The target was a nucleoid-associated protein from Flavobacteriales.

Target sequence: MLGLGGFKEKLEAAKRKAEETKLRLDSVYVEGSSGDFVKVISTANSRVMQIIVSDEAKEFAQDELCRHIQIATNESLEKARGIYEVEMAAVAKDAMPNIPGMPNLGSMFK

Starting minibinder sequence: MKTTEFRISKNASEEEIEKRVKEAFSKFAGYPEEDSIRVLIEEGASGDYQIVAYLVVPIEGVEFIFVASVREDYYNIRIIKRPKEEQ

The two are predicted to dock like this:
């Protein structure tokens, strides 16, 4: 039967794995786009890394171009959030071994 | 910068999409170790799949960008490999 020291060690290991996972996600990239006009590349930590505007889109009026940028950015960030949530849920699941008598800790990482 | 691009029929099952994406990504990335590729598939309101894939363990010095575009009869998959810029 695990004592309170075993629970503390598991919680600290989960924190370390969560931080390691966040560091890995800085190297995971997604792309959002608006047609063939604008592409936005973001990390899975929701950092926008690059905005790419096609030659055709460079001729758009400013408000039209900005709308395409907004659409592409939001798509890339939606994809990034999906990855982040999957990876962090996996960390929480690994941090909660089935220890008799202990509560389920997964919901505590929200 | 290198790119690979291919199409998947909209008649494909989720399992078939995952298999094809993993095989293509793994081959393009140089056969990363076990379970290096994760594929996320969600069905959207239109009934089309939203497909995302990525390396779970990054390869040093490179970045991969996965793009899935919904077309009328197929999904267009494009994977881009480029050098990672120093921060």
């Amino acid at each position: 039967m695990l004592g309170l020291g075993g629970f503390k060690e598991k919680l600290e290991a989960a924190k370390r794995k969560a931080e390691e996972t966040k560091l890995r996600l800085d190297s995971v990239y997604v792309e959002g786009s608006s047609g063939d006009f604008v592409k936005v590349i973001s990390t899975a930590n929701s950092r926008v890394m690059q905005i790419i505007v096609s030659d055709e889109a460079k001729e758009f009026a400013q408000d039209e171009l900005c709308r395409h940028i907004q659409i592409a950015t939001n798509e890339s960030l939606e994809k990034a959030r999906g990855i982040y949530e999957v990876e962090m849920a996996a960390v929480a699941k690994d941090a909660m071994p089935n220890i008799p008598g202990m509560p389920n800790l997964g919901s505590m990482f929200k | 910068m290198k790119t690979t691009e291919f199409r998947i029929s909209k008649n494909a099952s989720e399992e078939e999409i995952e298999k094809r994406v993993k095989e293509a990504f793994s081959k393009f990335a140089g056969y990363p170790e076990e379970d290096s590729i994760r594929v996320l598939i969600e069905e959207g309101a239109s009934g089309d799949y939203q497909i995302v894939a990525y390396l779970v363990v990054p390869i040093e010095g490179v970045e991969f960008i996965f793009v899935a575009s919904v077309r009328e009869d197929y999904y267009n998959i494009r994977i881009i490999k480029r050098p990672k810029e120093e921060q």

All structures and changes in binding described here were predicted, not measured.

The first round tested Leu55Lys in the binder's third strand, where leucine only grazed the target's Val28. Our calculations indicated that the mutation was neutral toward complex formation, and it was not kept. Lysine stayed just as marginal, which probably explained the indifference.

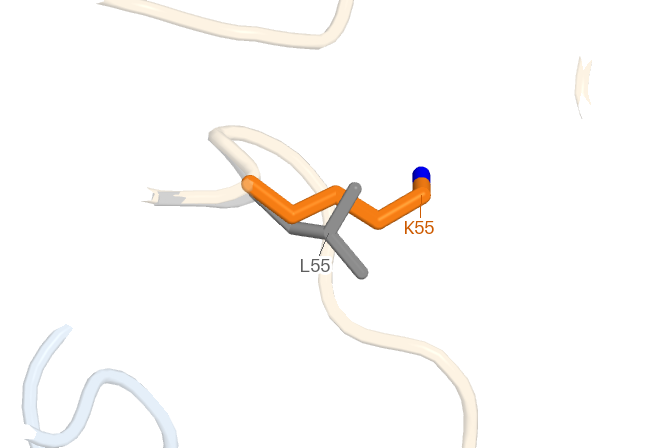
Leu55Lys, with the old side chain gray and the new one orange; target residues, blue in the close-ups, are too distant to appear here. Only one of the repeated predictions is pictured each time, with dashes for its possible hydrogen bonds; only those that persist from model to model count as bonds in the text.

Next came Gly44Lys in the second strand, where glycine had no consistent contact with the target. The predicted affinity far exceeded that of the starting design, and this variant became the best design so far. Lys44 formed a salt bridge with the target's helical Glu78, so the gain likely came from giving that acid a positive partner.

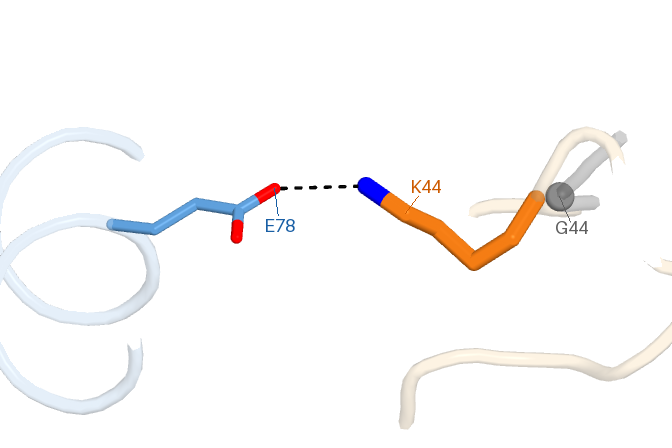
Gly44Lys with the target's Glu78.

Ser69Gln replaced a fourth-strand serine that also lacked a lasting target contact. Modelled in complex, the variant was seemingly a stronger binder, and the mutation was carried forward. Glutamine brushed the target's Ser33, Gly35 and Asp36. Its longer polar side chain may have helped by reaching this patch, though such light contacts were only a partial explanation.

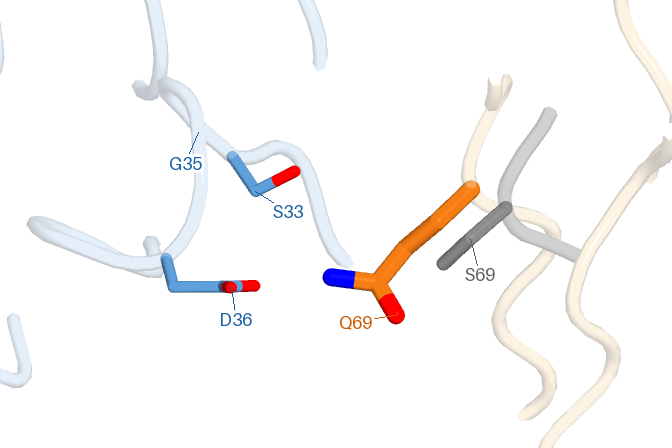
Ser69Gln with the target's Ser33, Gly35 and Asp36.

Val57Glu changed a loop residue that lightly touched the target's Arg24. The modelled interaction kept about the strength of the best design so far, so valine stayed. Despite its opposite charge, glutamate only skimmed the arginine and formed no salt bridge.

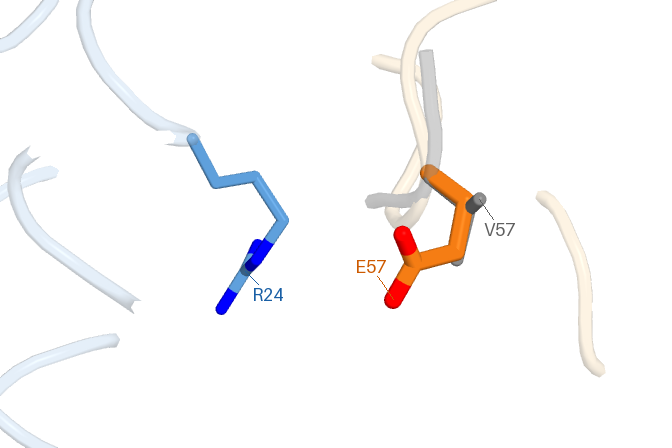
Val57Glu with the target's Arg24.

Lys44Tyr exchanged the lysine paired with the target's Glu78 for an aromatic residue. Carrying it, the predicted complex appeared far less stable than the best design so far, and lysine was retained. Tyrosine made no regular target contact, and the binder shifted its pose. Glycine and tyrosine both fared much worse than lysine, suggesting that charge mattered here more than bulk.

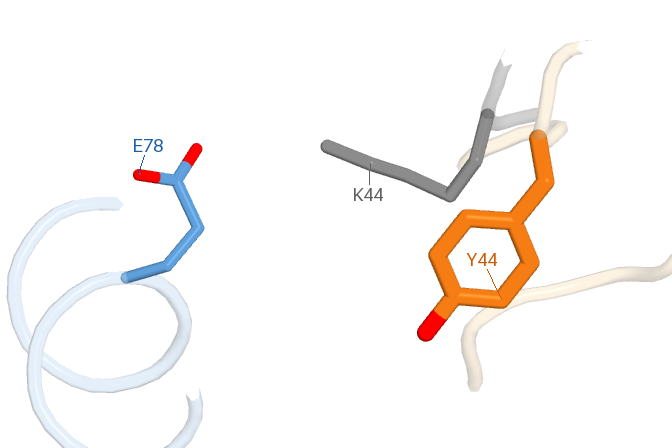
Lys44Tyr with the target's Glu78.

Val67Ser altered a fourth-strand valine resting against the target's Glu31. We read the prediction as a gain for binding, and this variant became the best design so far. Serine preserved the packing and added a hydrogen bond to Glu31, while the binder's Gln69 gained one to the backbone of the target's Gly35. A small hydroxyl group probably suited the neighboring acid better than a hydrophobic branch.

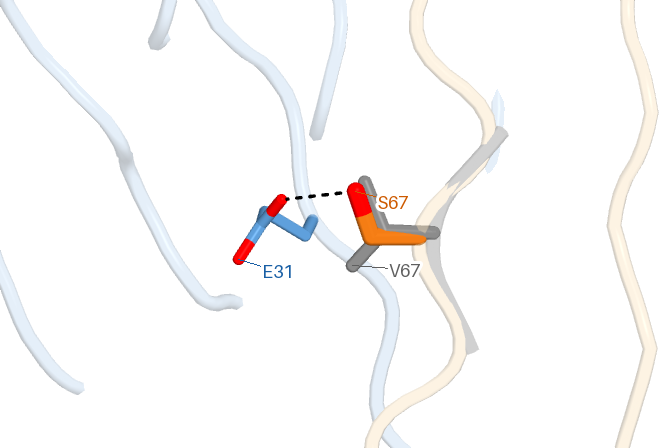
Val67Ser with the target's Glu31.

Glu63Val, on the same strand, replaced a residue that packed against and hydrogen-bonded to the target's Tyr29. Calculations indicated little effect on complex formation, and glutamate was left in place. Valine retained the packing without the bond, and the binder's Ile65 now also leaned on Tyr29. Either the bond contributed little or the extra packing compensated.

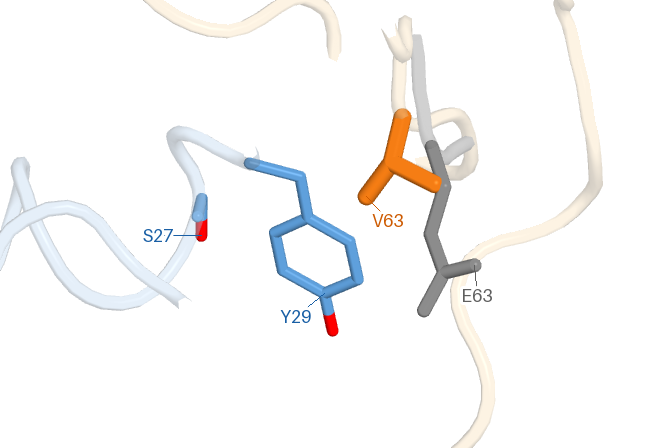
Glu63Val with the target's Ser27 and Tyr29.

Val57Glu was then tried on the updated design, where valine still sat at the fringe of the target's Arg24. The computed affinity roughly equalled that of the best design so far, and the mutation was set aside. Again, glutamate made only glancing contact with the arginine.

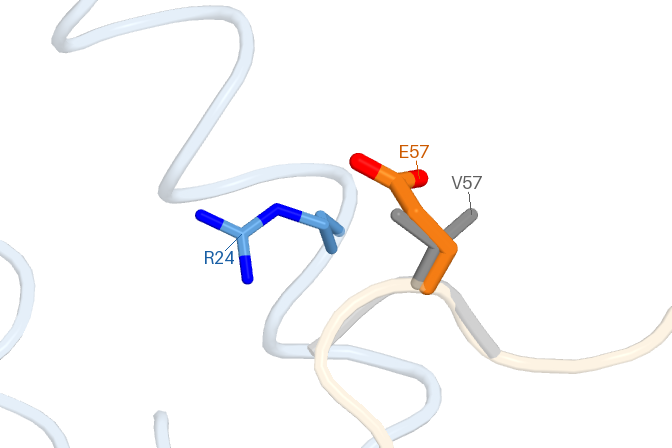
Val57Glu with the target's Arg24.

Gln50Phe replaced a third-strand glutamine lying against the target's Glu78 and Lys79. The modelled variant was seemingly a much weaker binder and was dropped. Phenylalanine packed against the same residues, the binder's Phe66 gained a backbone hydrogen bond with the target's Glu31, and the binder's Glu42 no longer sat near the like-charged Glu78. These changes did not explain the loss, though a nonpolar ring may have been a poor neighbor for charged side chains.

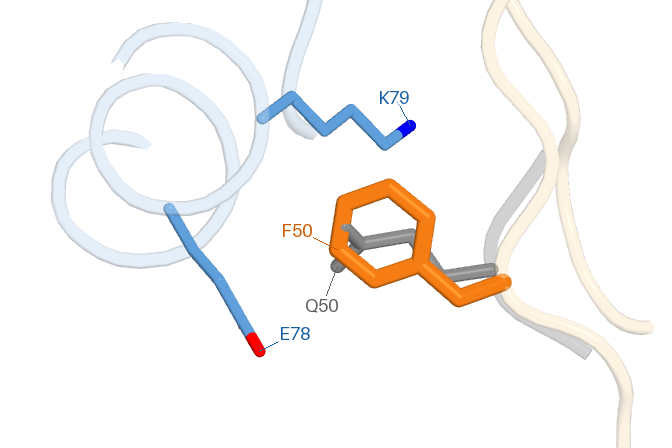
Gln50Phe with the target's Glu78 and Lys79.

Val57Met returned to the loop valine that grazed the target's Arg24. The predicted interaction held about the strength of the best design so far, and valine remained. Methionine did pack against the arginine, but with valine, glutamate and methionine all comparable, this position apparently contributed little.

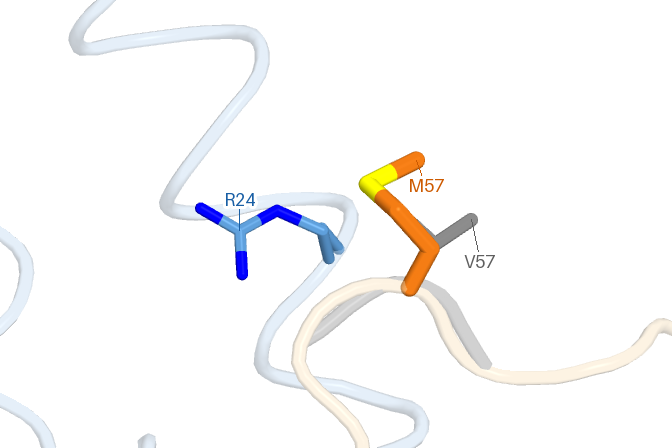
Val57Met with the target's Arg24.

Pro58Leu changed the adjacent loop residue, which nestled against the target's Arg24 and Ser27. With leucine, the computed complex appeared far less stable than the best design so far, so proline was kept. The variant could not be placed reliably on the target, leaving no contacts to interpret. Proline restricts the backbone and may have held the loop in a shape that fitted.

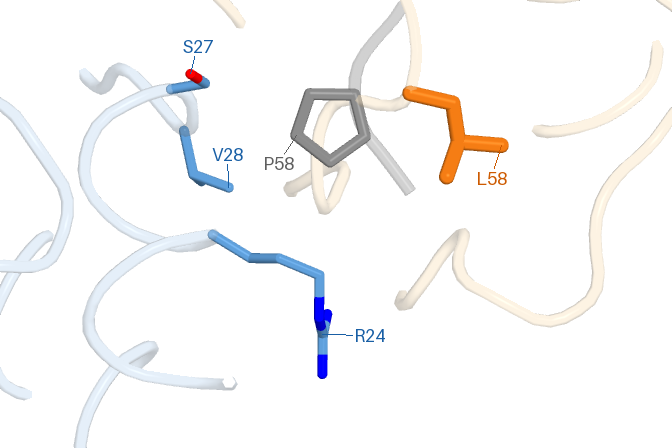
Pro58Leu with the target's Arg24, Ser27 and Val28.

Arg38Lys swapped a second-strand arginine that formed a salt bridge with the target's Glu87. As we read the prediction, this made little difference to binding, and arginine stayed. Lysine maintained the bridge, suggesting that either positive side chain could serve.

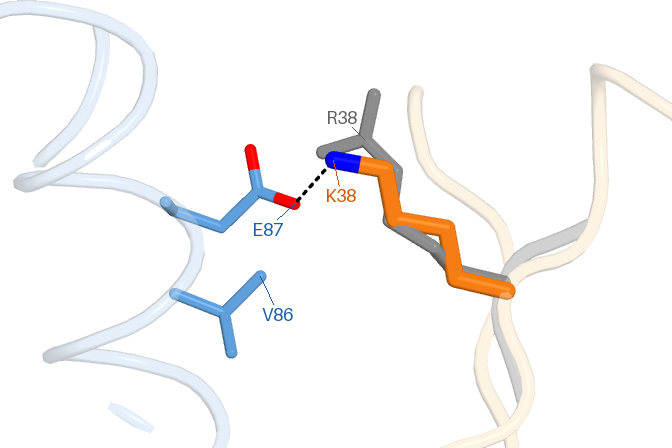
Arg38Lys with the target's Val86 and Glu87.

Ile51Val shortened a third-strand residue in faint contact with the target's Lys79. Our calculations indicated that it neither favored nor disfavored complex formation, and it was not adopted. Valine lost that contact, which had presumably been worth little.

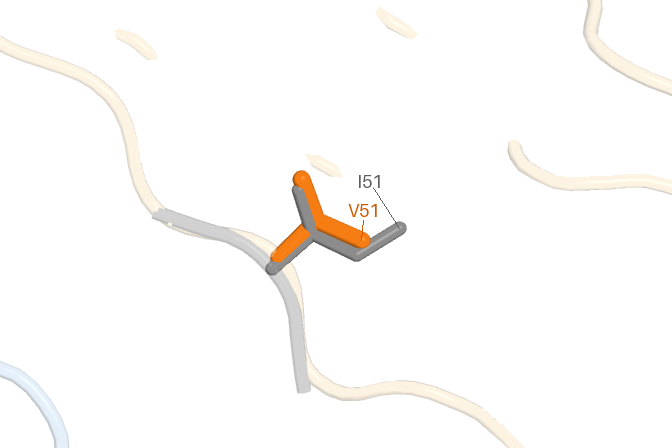
Ile51Val, with no target residue near enough to be drawn.

Ile51Leu rearranged the same side chain at the edge of the target's Lys79. Its predicted affinity about matched that of the best design so far, and isoleucine was retained. Leucine still brushed Lys79, while the binder's Ser67 lost its packing against the target's Glu31 at no evident cost. Position 51 seemed tolerant of these similar hydrophobic residues.

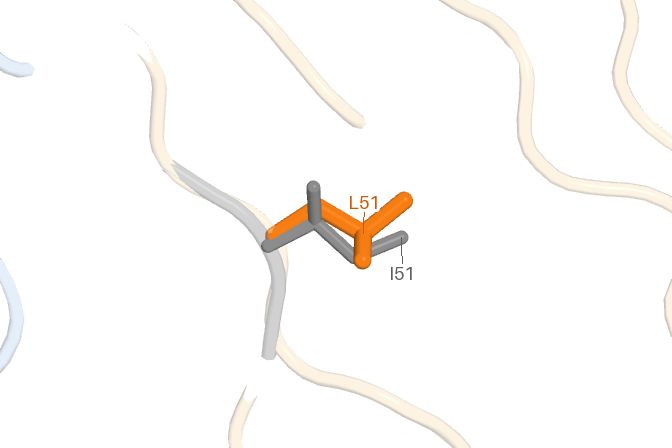
Ile51Leu, with no target residue close enough to show.

Glu63Asp shortened the acid that lay against and hydrogen-bonded to the target's Tyr29. The modelled variant was seemingly no different as a binder and was not carried forward. Aspartate preserved both interactions. Packing against Tyr29 was common to glutamate, aspartate and valine, and may have been enough.

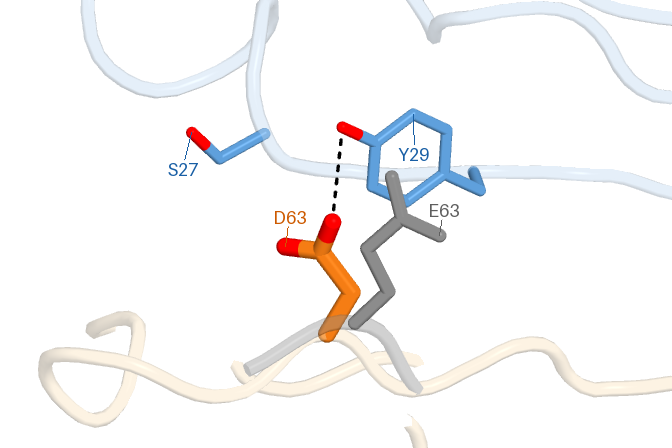
Glu63Asp with the target's Ser27 and Tyr29.

Phe64Ile replaced a fourth-strand ring that only skirted the target's Tyr29. The computed interaction was about as strong as in the best design so far, and phenylalanine stayed. Isoleucine was equally peripheral. The binder's Ile65 gained packing on Tyr29 and its Ala68 a backbone hydrogen bond to the target's Lys79. Meanwhile its Glu63 lost the bond to Tyr29, and its Glu42 no longer lay near the target's Glu78. These shifts may have been minor or offsetting.

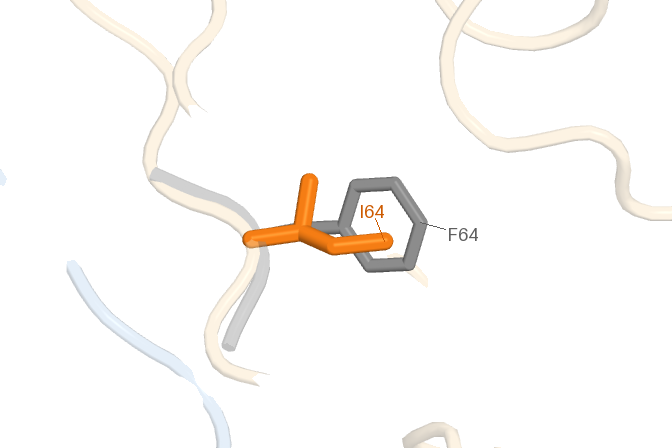
Phe64Ile, with no target residue within drawing range.

The best design overall combined Gly44Lys, Ser69Gln and Val67Ser. It was predicted to bind far better than the starting design, with a confidently modelled interface.

Final sequence: MKTTEFRISKNASEEEIEKRVKEAFSKFAGYPEEDSIRVLIEEKASGDYQIVAYLVVPIEGVEFIFSAQVREDYYNIRIIKRPKEEQ

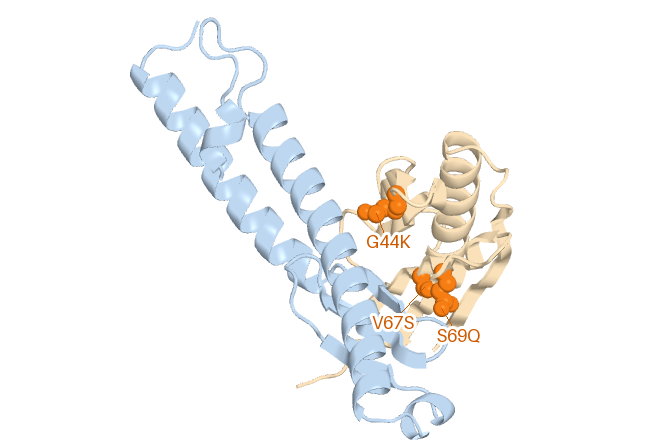
The whole final complex, with the target pale blue, the binder pale orange and the side chains that differ from the start as orange spheres.

The predictions favored a hydrophobic center bordered by matched charges and hydrogen bonds. The binder's Leu40, Val52 and Tyr54 covered the target's helical Ile83 and its surroundings, while the binder's Ile65 rested on the target's Ile41, though none of these was varied. Positive side chains suited the target's helical acids: lysine at binder position 44 for Glu78, and arginine or lysine at 38 for Glu87. The binder's Arg71 also paired with the target's Asp36 in the final model, but was not tested.

Along the fourth strand, the models preferred polar residues that could reach their partners: serine at 67 for the target's Glu31, and glutamine at 69, which ended up hydrogen-bonded to the target's Ser33 and Gly35 backbone. They also favored keeping the binder's Gln50 and Pro58. Tyrosine at 44, phenylalanine at 50 and leucine at 58 were the substitutions to avoid, while those tried at binder positions 51, 55, 57, 63 and 64 left predicted binding about the same.